Reading a minibinder's interface with ZapA

A phenylalanine sits midway along a strand of the bacterial cell division protein ZapA, with charged residues on either side and helices nearby. This region of ZapA from Oceanospirillales is our target, and we approach it with an 87-residue minibinder. Every structure and every change in binding here comes from computer prediction, with nothing measured in the lab.

Target sequence: MVNSTNTLTVSILEREFRINCPPDSKDELTSAAKLLDDKMREIRNASNSSGKVLGTDRIAVIAALNIAHQLQQLQIQQSQVAEEIDRLDDRIEEALLQEVQLEL

Starting binder: SEEEEEEEEEEEEEEILEIIAAILSKFAGKDRVQALMALARGDSSFDGYAALPLILLVEHMGFQVELIPNDDENDDEIDLTARRRAS

In silico complex, binder last:
């Protein structure tokens, strides 16, 4: 018997999380953690390709907004929320650009 | 000055986090989002920003998530409990 029967270990970027959970929930939680890790790595990779190094706080904020946007699309309830998320993306991109200029 | 740059960055980050909390409150419940945001703001060593989207996503899936204190100084993993809500 494996010694992790009631414990799931997932990795998000460079941080390990141990999740004590019911055994029948392991696949769901693994998929959720994979979704989040994939999104955060996508954001980090895009930033690195443009020569920027984002801190974990910026990556987490952008990932949370992307997840919120996907949840909004699934519900298909509020066009106003989708428009506000688009405006927030623009403000975040401007803030990140300004941070690069300040490092000169 | 360096002090002005740090203050400006903190104000911008706080504004962005408040907007995110308002958006996420439509999906995860206002009180819970505010509690997680307060935890993230108060302990940078907790990696609260990395844990926040994970906790909110898992709670959206129908779980109750709690942070478990880690008393092993050689273990830097973040420990959580996820239990399915009764109803």
């Amino acid at each position: 018997m494996v010694n992790s029967t009631n414990t799931l270990t997932v990795s998000i970027l460079e941080r390990e999380f141990r999740i004590n959970c019911p055994p029948d929930s392991k696949d769901e939680l693994t998929s959720a953690a994979k979704l989040l890790d994939d999104k955060m790595r996508e954001i980090r990779n895009a930033s690195n390709s443009s020569g920027k190094v984002l801190g974990t706080d910026r990556i987490a904020v952008i990932a949370a907004l992307n997840i919120a946007h996907q949840l909004q699309q699934l519900q298909i309830q509020q066009s106003q929320v989708a428009e506000e998320i688009d405006r927030l993306d623009d403000r975040i991109e401007e803030a990140l650009l300004q941070e690069v200029q300040l490092e000169l | 000055s360096e002090e002005e740059e740090e203050e400006e960055e903190e104000e911008e980050e706080e504004e962005i986090l408040e907007i995110i909390a308002a958006i996420l409150s439509k999906f995860a419940g206002k009180d819970r989002v505010q509690a997680l945001m307060a935890l993230a703001r108060g302990d940078s060593s907790f990696d609260g920003y990395a844990a926040l989207p994970l906790i909110l996503l898992v709670e959206h899936m129908g779980f109750q998530v709690e942070l478990i204190p880690n008393d092993d100084e050689n273990d830097d993993e973040i420990d959580l409990t996820a239990r399915r809500r009764a109803s």

The binder sets its first and third helices against the target and pairs its second strand with the target's Arg18 and Asn20. All substitutions are in the binder, and each candidate is built on and compared with the running best, initially the starting design.

Q: Would you expect Ala50 to Gly and Ile68 to Pro to loosen this binder's hold on the target?

A: Yes, it is predicted to loosen. Ala50, in the third helix, only grazes the target's Phe17, Met40, Thr56 and Ala60, and Ile68, in a loop, grazes its Asn20. The candidate has no reliable placement. Glycine may destabilize the helix, or proline may strain the loop.

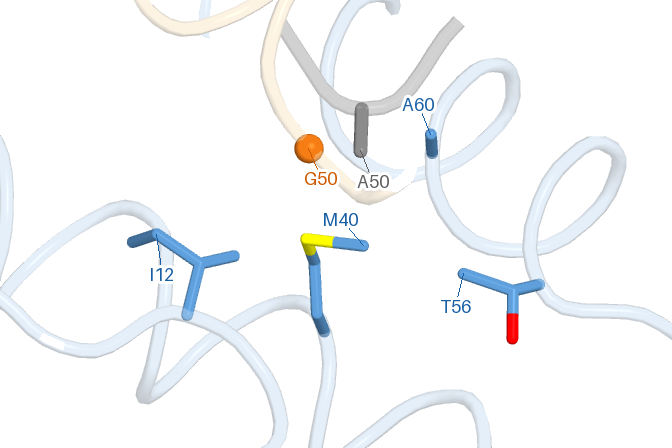
Ala50 to Gly near the target's Ile12, Met40, Thr56 and Ala60, with the old side chain gray, the new one orange and target residues blue. Each close-up shows one of several predicted models, with close polar atoms joined by dashes; the description keeps to bonds found in a majority of the models.

Q: Statement: Glu12 to Pro, Leu24 to Val and Thr81 to Ala would impair recognition of the target. True?

A: Not true; predicted recognition stays steady. Position 12 trades a faint touch on the target's Ala95 for one on Arg58, Val24 loses a marginal contact with its Ala64, and position 81 still skims its Asn20. These side chains probably have little to lose.

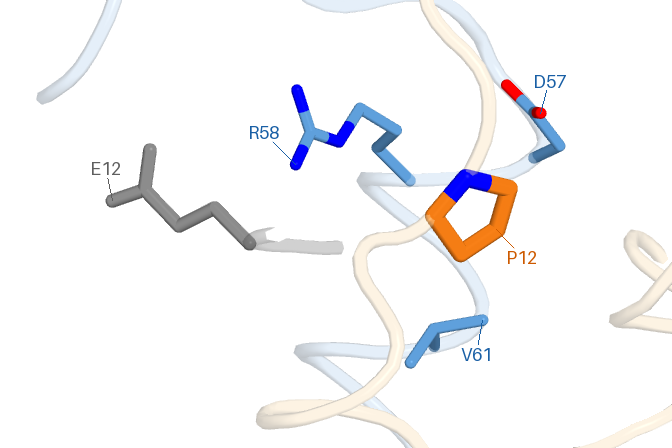
Glu12 to Pro near the target's Asp57, Arg58 and Val61, with the old binder laid onto the new pose.

Q: Should I expect Glu12 to Arg, Ile16 to Leu and Asp79 to Glu to boost binding?

A: No, expect little change. Positions 12 and 16, in the first helix, go from faint contacts to nothing steady. On the second strand, Glu79 still rests on the target's Arg18 but exchanges that salt bridge for a hydrogen bond to Asn20, possibly an even trade.

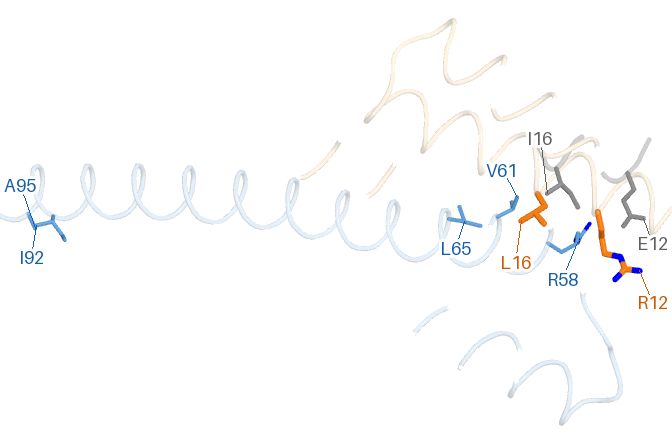
Ile16 to Leu and Glu12 to Arg near the target's Arg58, Val61, Leu65, Ile92 and Ala95.

Q: Could you tell me whether Leu54 to Arg and Leu57 to Val are likely to hurt the interaction?

A: Yes, they likely hurt it badly. Both lie in the third helix, Leu54 against the target's Ile12, Phe17 and Leu36, and Leu57 against its Ala32. No dependable pose remains. Burying a charge among hydrophobic residues is a plausible cause, though valine, shorter and less suited to helices, may contribute.

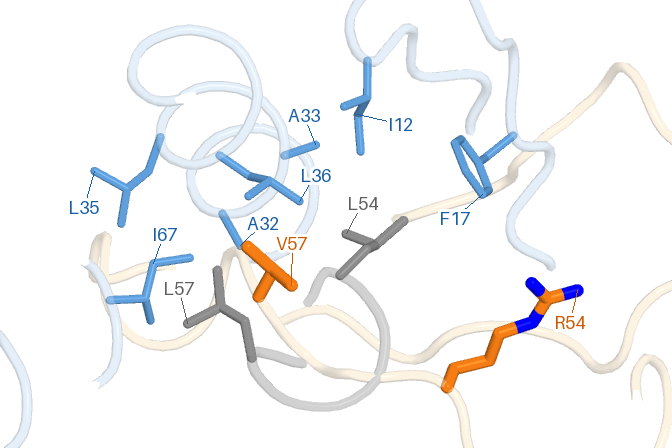
Leu54 to Arg and Leu57 to Val, laid onto the earlier pose, near the target's Ile12, Phe17, Ala32 and Leu36.

Q: Weaker or stronger: the binder with Pro53 to Ile and His60 to Gln?

A: Neither, by prediction. In the third helix, Ile53 meets the same target residues as proline, Leu36, Ala60 and Ala64, and Gln60 keeps histidine's contact with the target's Leu71. One nonpolar side chain apparently stands in for another at 53.

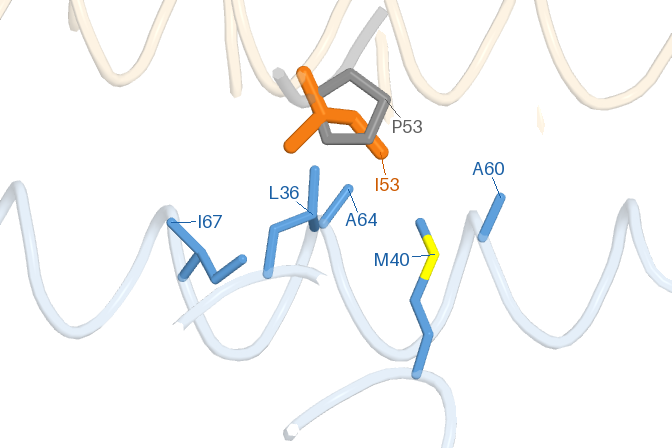
Pro53 to Ile near the target's Leu36, Met40, Ala60, Ala64 and Ile67.

Q: True or false: with Ile23 to Thr and Pro53 to Lys, the binder no longer binds as well as the running best.

A: True, it is predicted to bind far less well. Ile23, in the first helix, lies against the target's Ile85, and Pro53 occupies the nonpolar patch we just saw. The candidate cannot be placed with confidence. A patch that accepts proline and isoleucine may reject lysine's charge, but the polar threonine could share the blame.

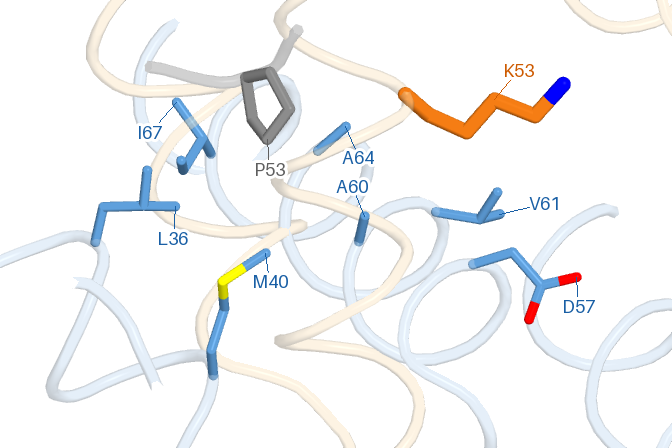
Pro53 to Lys, laid onto the earlier pose, near the target's Leu36, Met40, Ala60 and Ala64.

Q: Would you expect Glu77 to Asn to loosen the hold?

A: No, the predicted hold is about the same. This loop glutamate forms a salt bridge with the target's Arg18 but also sits near its like-charged Glu16. Asparagine stays against Arg18 and removes both attraction and repulsion, which may cancel.

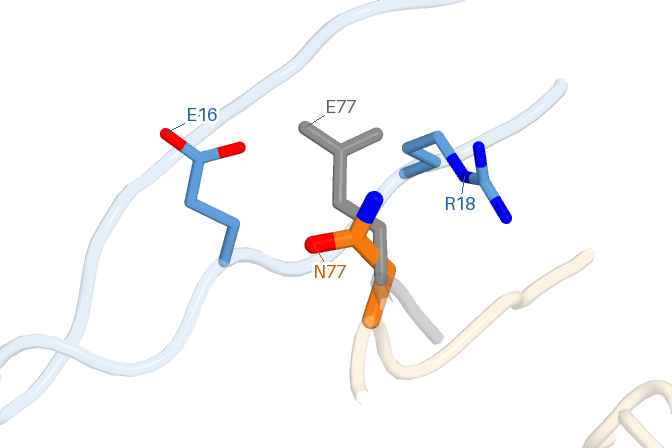
Glu77 to Asn beside the target's Glu16 and Arg18.

Q: Statement: Tyr49 to Phe and Asp75 to Arg would impair recognition. True?

A: Not true; modelled recognition holds steady. Phe49, in the third helix, leans on the target's Asp57 as tyrosine does. In the loop, Arg75 gives up a salt bridge to the target's Arg18 and finds no lasting partner. Both the hydroxyl and that bridge seem dispensable.

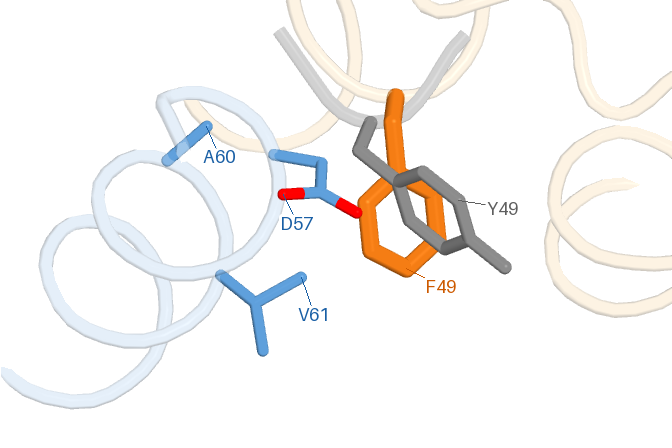
Tyr49 to Phe near the target's Asp57, Ala60 and Val61.

Q: Should I expect Leu24 to Phe and Pro53 to Ile to boost binding?

A: Yes, a boost is predicted, and this becomes the running best. Where Leu24 hardly reaches the target's Ala64, the larger ring settles against it. Ile53 keeps the contacts with the target's Leu36, Ala60 and Ala64, and the binder's Phe46 gains the target's Thr56. Since Ile53 brought no gain alongside Gln60, Phe24 is the likelier contributor, although the pair may act together.

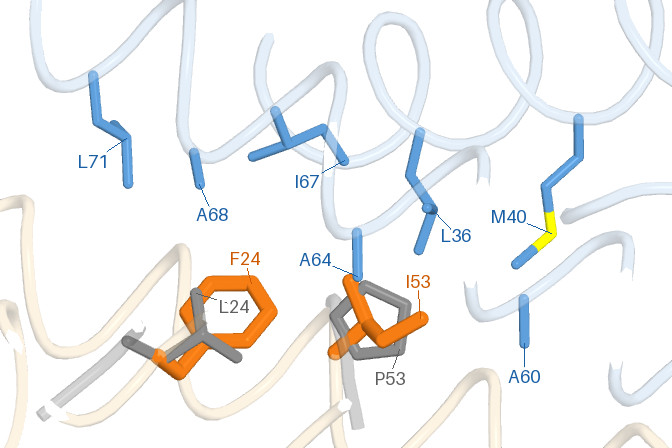
Pro53 to Ile and Leu24 to Phe near the target's Leu36, Ala60, Ala64, Ile67 and Leu71.

Q: Could you let me know whether Ile23 to Ala, Asp79 to Glu and Arg83 to Leu are likely to hurt the interaction?

A: No, they are predicted to help, and all three carry forward. Ile23 now touches the target's Ala64 and Leu65, and alanine keeps only Leu65, perhaps letting the helices fit more comfortably. Glu79 again swaps the salt bridge to the target's Arg18 for a hydrogen bond to Asn20. On the same strand, Leu83 finds a nonpolar partner in the target's Pro22, where arginine has no stable contact. The credit cannot be divided.

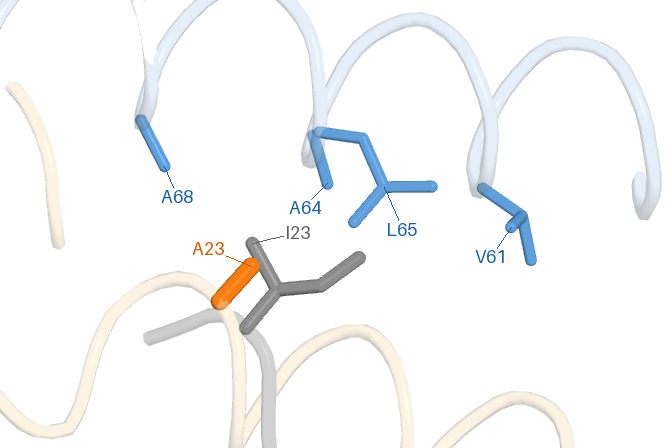
Ile23 to Ala near the target's Val61, Ala64, Leu65 and Ala68.

Q: Weaker or stronger: the binder with Asp43 to His?

A: Stronger, by prediction, so His43 joins the running best. Neither residue at this loop position makes steady contact with the target. Elsewhere, the binder's Ile19 shifts from the target's Leu65 to Val61, and its Leu54 gains the target's Ala32. These contacts do not clearly explain the improvement.

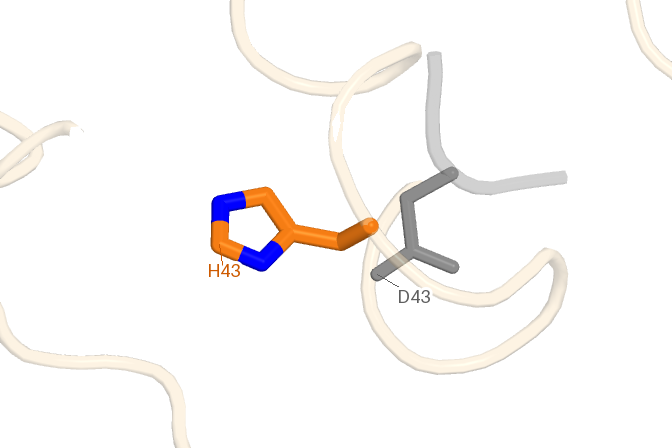
Asp43 to His, with no target residue close enough to be drawn.

Q: True or false: with Ala23 to Trp, Asp47 to Trp and Phe63 to Tyr, the binder no longer binds as well as the running best.

A: True, predicted binding falls sharply. Trp23 reaches beyond the target's Leu65 to Ala68 and Gln72. Trp47, in the third helix, rests on the target's Arg15 but forfeits aspartate's salt bridge. Tyr63, in the first strand, keeps the ring's contacts and adds hydrogen bonds to the target's Ser25 and Glu28. Meanwhile, the binder's Phe24 loses the target's Ile67. Added bulk may disturb the fit, so more contacts need not mean a better design.

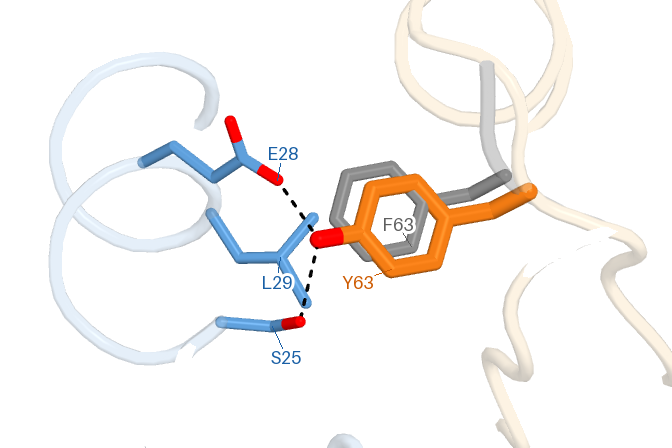
Phe63 to Tyr beside the target's Ser25, Glu28 and Leu29.

Q: Would you expect Ile20 to Val and Ala50 to Ile to loosen the hold?

A: Yes, the predicted hold loosens greatly. Val20, in the first helix, keeps the target's Ala64 and adds Val61. Ile50 extends from the target's Phe17 to Ile12 and Met40, the very residues that the binder's Phe46 now loses. Isoleucine may be crowding out its neighbor, though Val20's part is unknown.

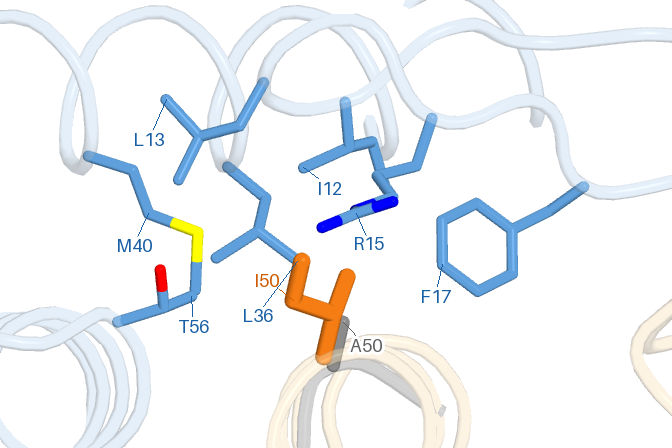
Ala50 to Ile near the target's Ile12, Phe17, Leu36 and Met40.

Q: Statement: Phe46 to Ile and Phe63 to Trp would impair recognition. True?

A: True, recognition is predicted to suffer. Phe46, in the third helix, spans the target's Ile12, Leu13, Arg15, Met40 and Thr56, while isoleucine retains only Arg15 and Thr56. Trp63 meets the target's Ser25, Glu28 and Leu29 just as phenylalanine does. Suspicion falls on position 46, though this pair cannot settle it.

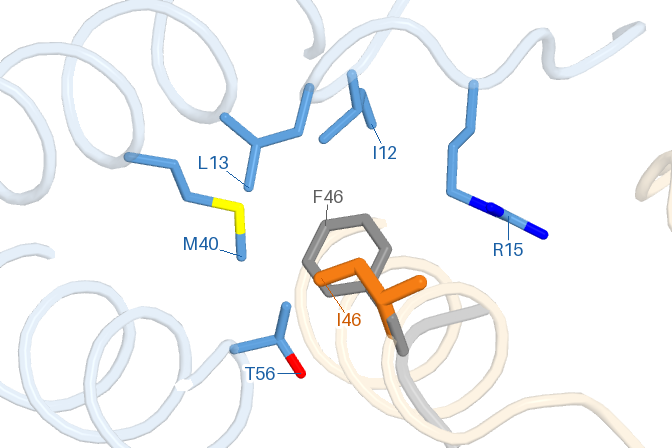
Phe46 to Ile near the target's Ile12, Leu13, Arg15, Met40 and Thr56.

Q: Should I expect Ile20 to Ala, Leu54 to Met and Leu80 to Ala to boost binding?

A: No, expect a steep decline. Ala20 loses the target's Ala64 and only brushes Val61 and Leu65, and neighboring first-helix residues lose contacts too. Met54 adds the target's Ile12 and Leu36 to Ala32 and Ala33, while Ala80 preserves the backbone bonds to its Arg18 and Asn20. Trimming two large hydrophobic side chains may leave gaps that methionine cannot offset.

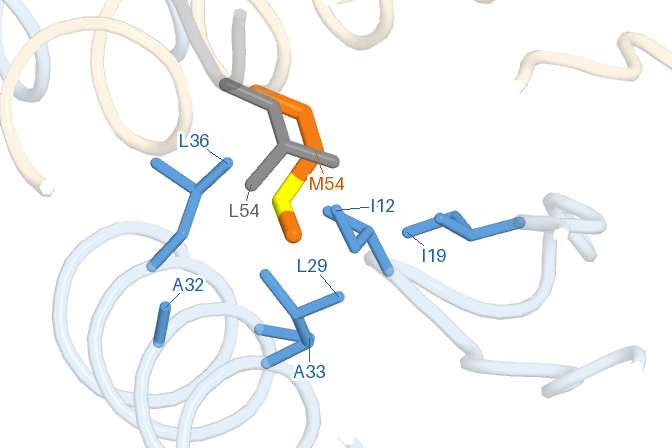
Leu54 to Met near the target's Ile12, Ala32, Ala33 and Leu36.

Q: Could you tell me whether Phe46 to Trp, Val58 to Leu and Leu80 to Phe are likely to hurt the interaction?

A: Yes, they likely hurt it a great deal. Trp46 loses the target's Ile12 and gains Ala60. Leu58, in the third helix, still meets the target's Leu29, and Phe80 keeps its backbone bonds while adding the target's Ile19. The contacts offer no clear explanation, though three enlargements at once may overfill the interface.

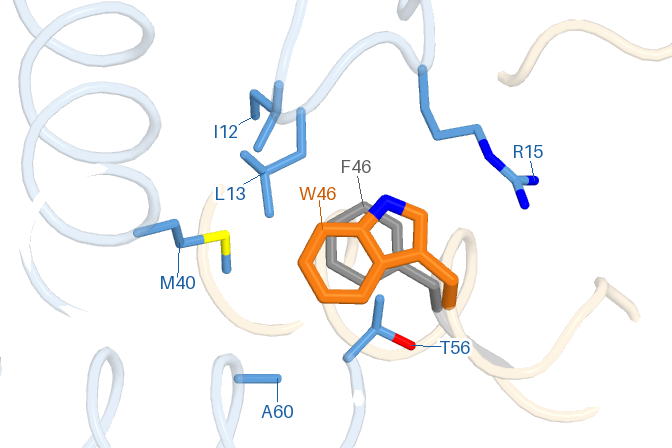
Phe46 to Trp near the target's Ile12, Leu13, Arg15, Met40, Thr56 and Ala60.

Q: Weaker or stronger: the binder with Phe46 to Ile alone?

A: Weaker, by prediction. Again the target's Ile12, Leu13 and Met40 are lost, leaving Arg15 and Thr56. This substitution therefore suffices for a decline without Trp63, probably because isoleucine cannot cover the hydrophobic surface that the flat ring does.

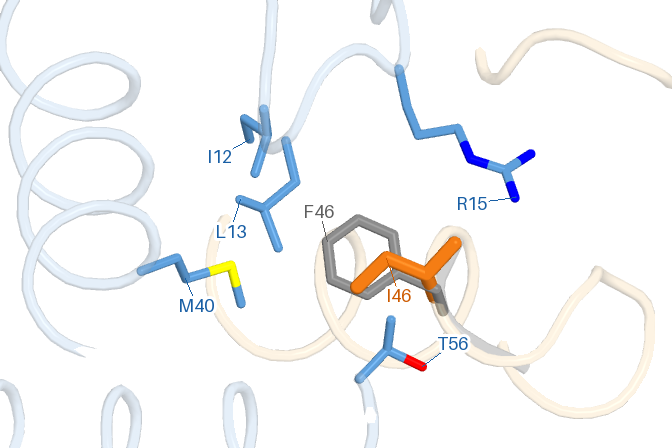
Phe46 to Ile on its own, near the target's Ile12, Leu13, Arg15, Met40 and Thr56.

The overall best carries Ile23 to Ala, Leu24 to Phe, Asp43 to His, Pro53 to Ile, Asp79 to Glu and Arg83 to Leu. It is predicted to bind far better than the start, with a confidently modelled interface.

Final binder: SEEEEEEEEEEEEEEILEIIAAAFSKFAGKDRVQALMALARGHSSFDGYAALILILLVEHMGFQVELIPNDDENDDEIELTALRRAS

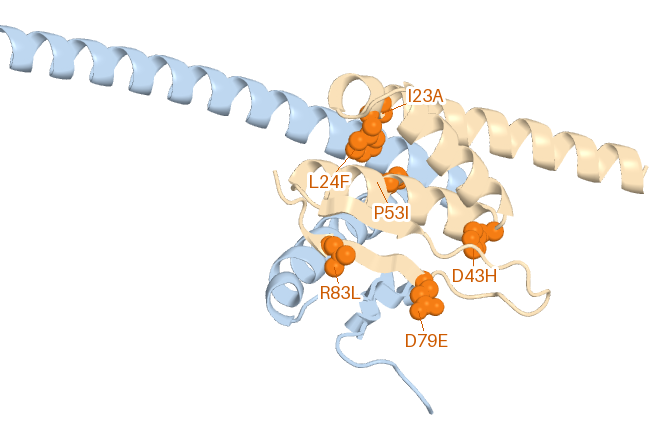
The whole final complex, with the target pale blue, the binder pale orange and the side chains that differ from the start as orange spheres.

What, then, does this target want? The predictions favor well-fitted nonpolar side chains. The clearest case is phenylalanine at binder position 46, covering the target's Ile12, Leu13 and Met40. Less directly, they favor Ala50 against the target's Phe17, Ile53 and Leu54 against its Leu36 and Ala32 region, and Ile20, a small Ala23 and an aromatic Phe24 along its helix around Ala64. The binder's Phe27 extends that contact to the target's Gln75, and its Phe63 covers the target's Leu29.

Along the target's strand, the favored design keeps backbone pairing through binder positions 78, 80 and 82, with Leu80 retained, Leu83 on the target's Pro22 and Asp47 paired with its Arg15. Loop charges at binder positions 75 and 77 appear negotiable, while His43 helps for unclear reasons.

The predictions warn against isoleucine at 46. With the caution that the other substitutions came in groups, they also discourage positive charge at 53 or 54, glycine or isoleucine at 50, shortening Ile20, resizing Leu80, and adding several bulky side chains at once.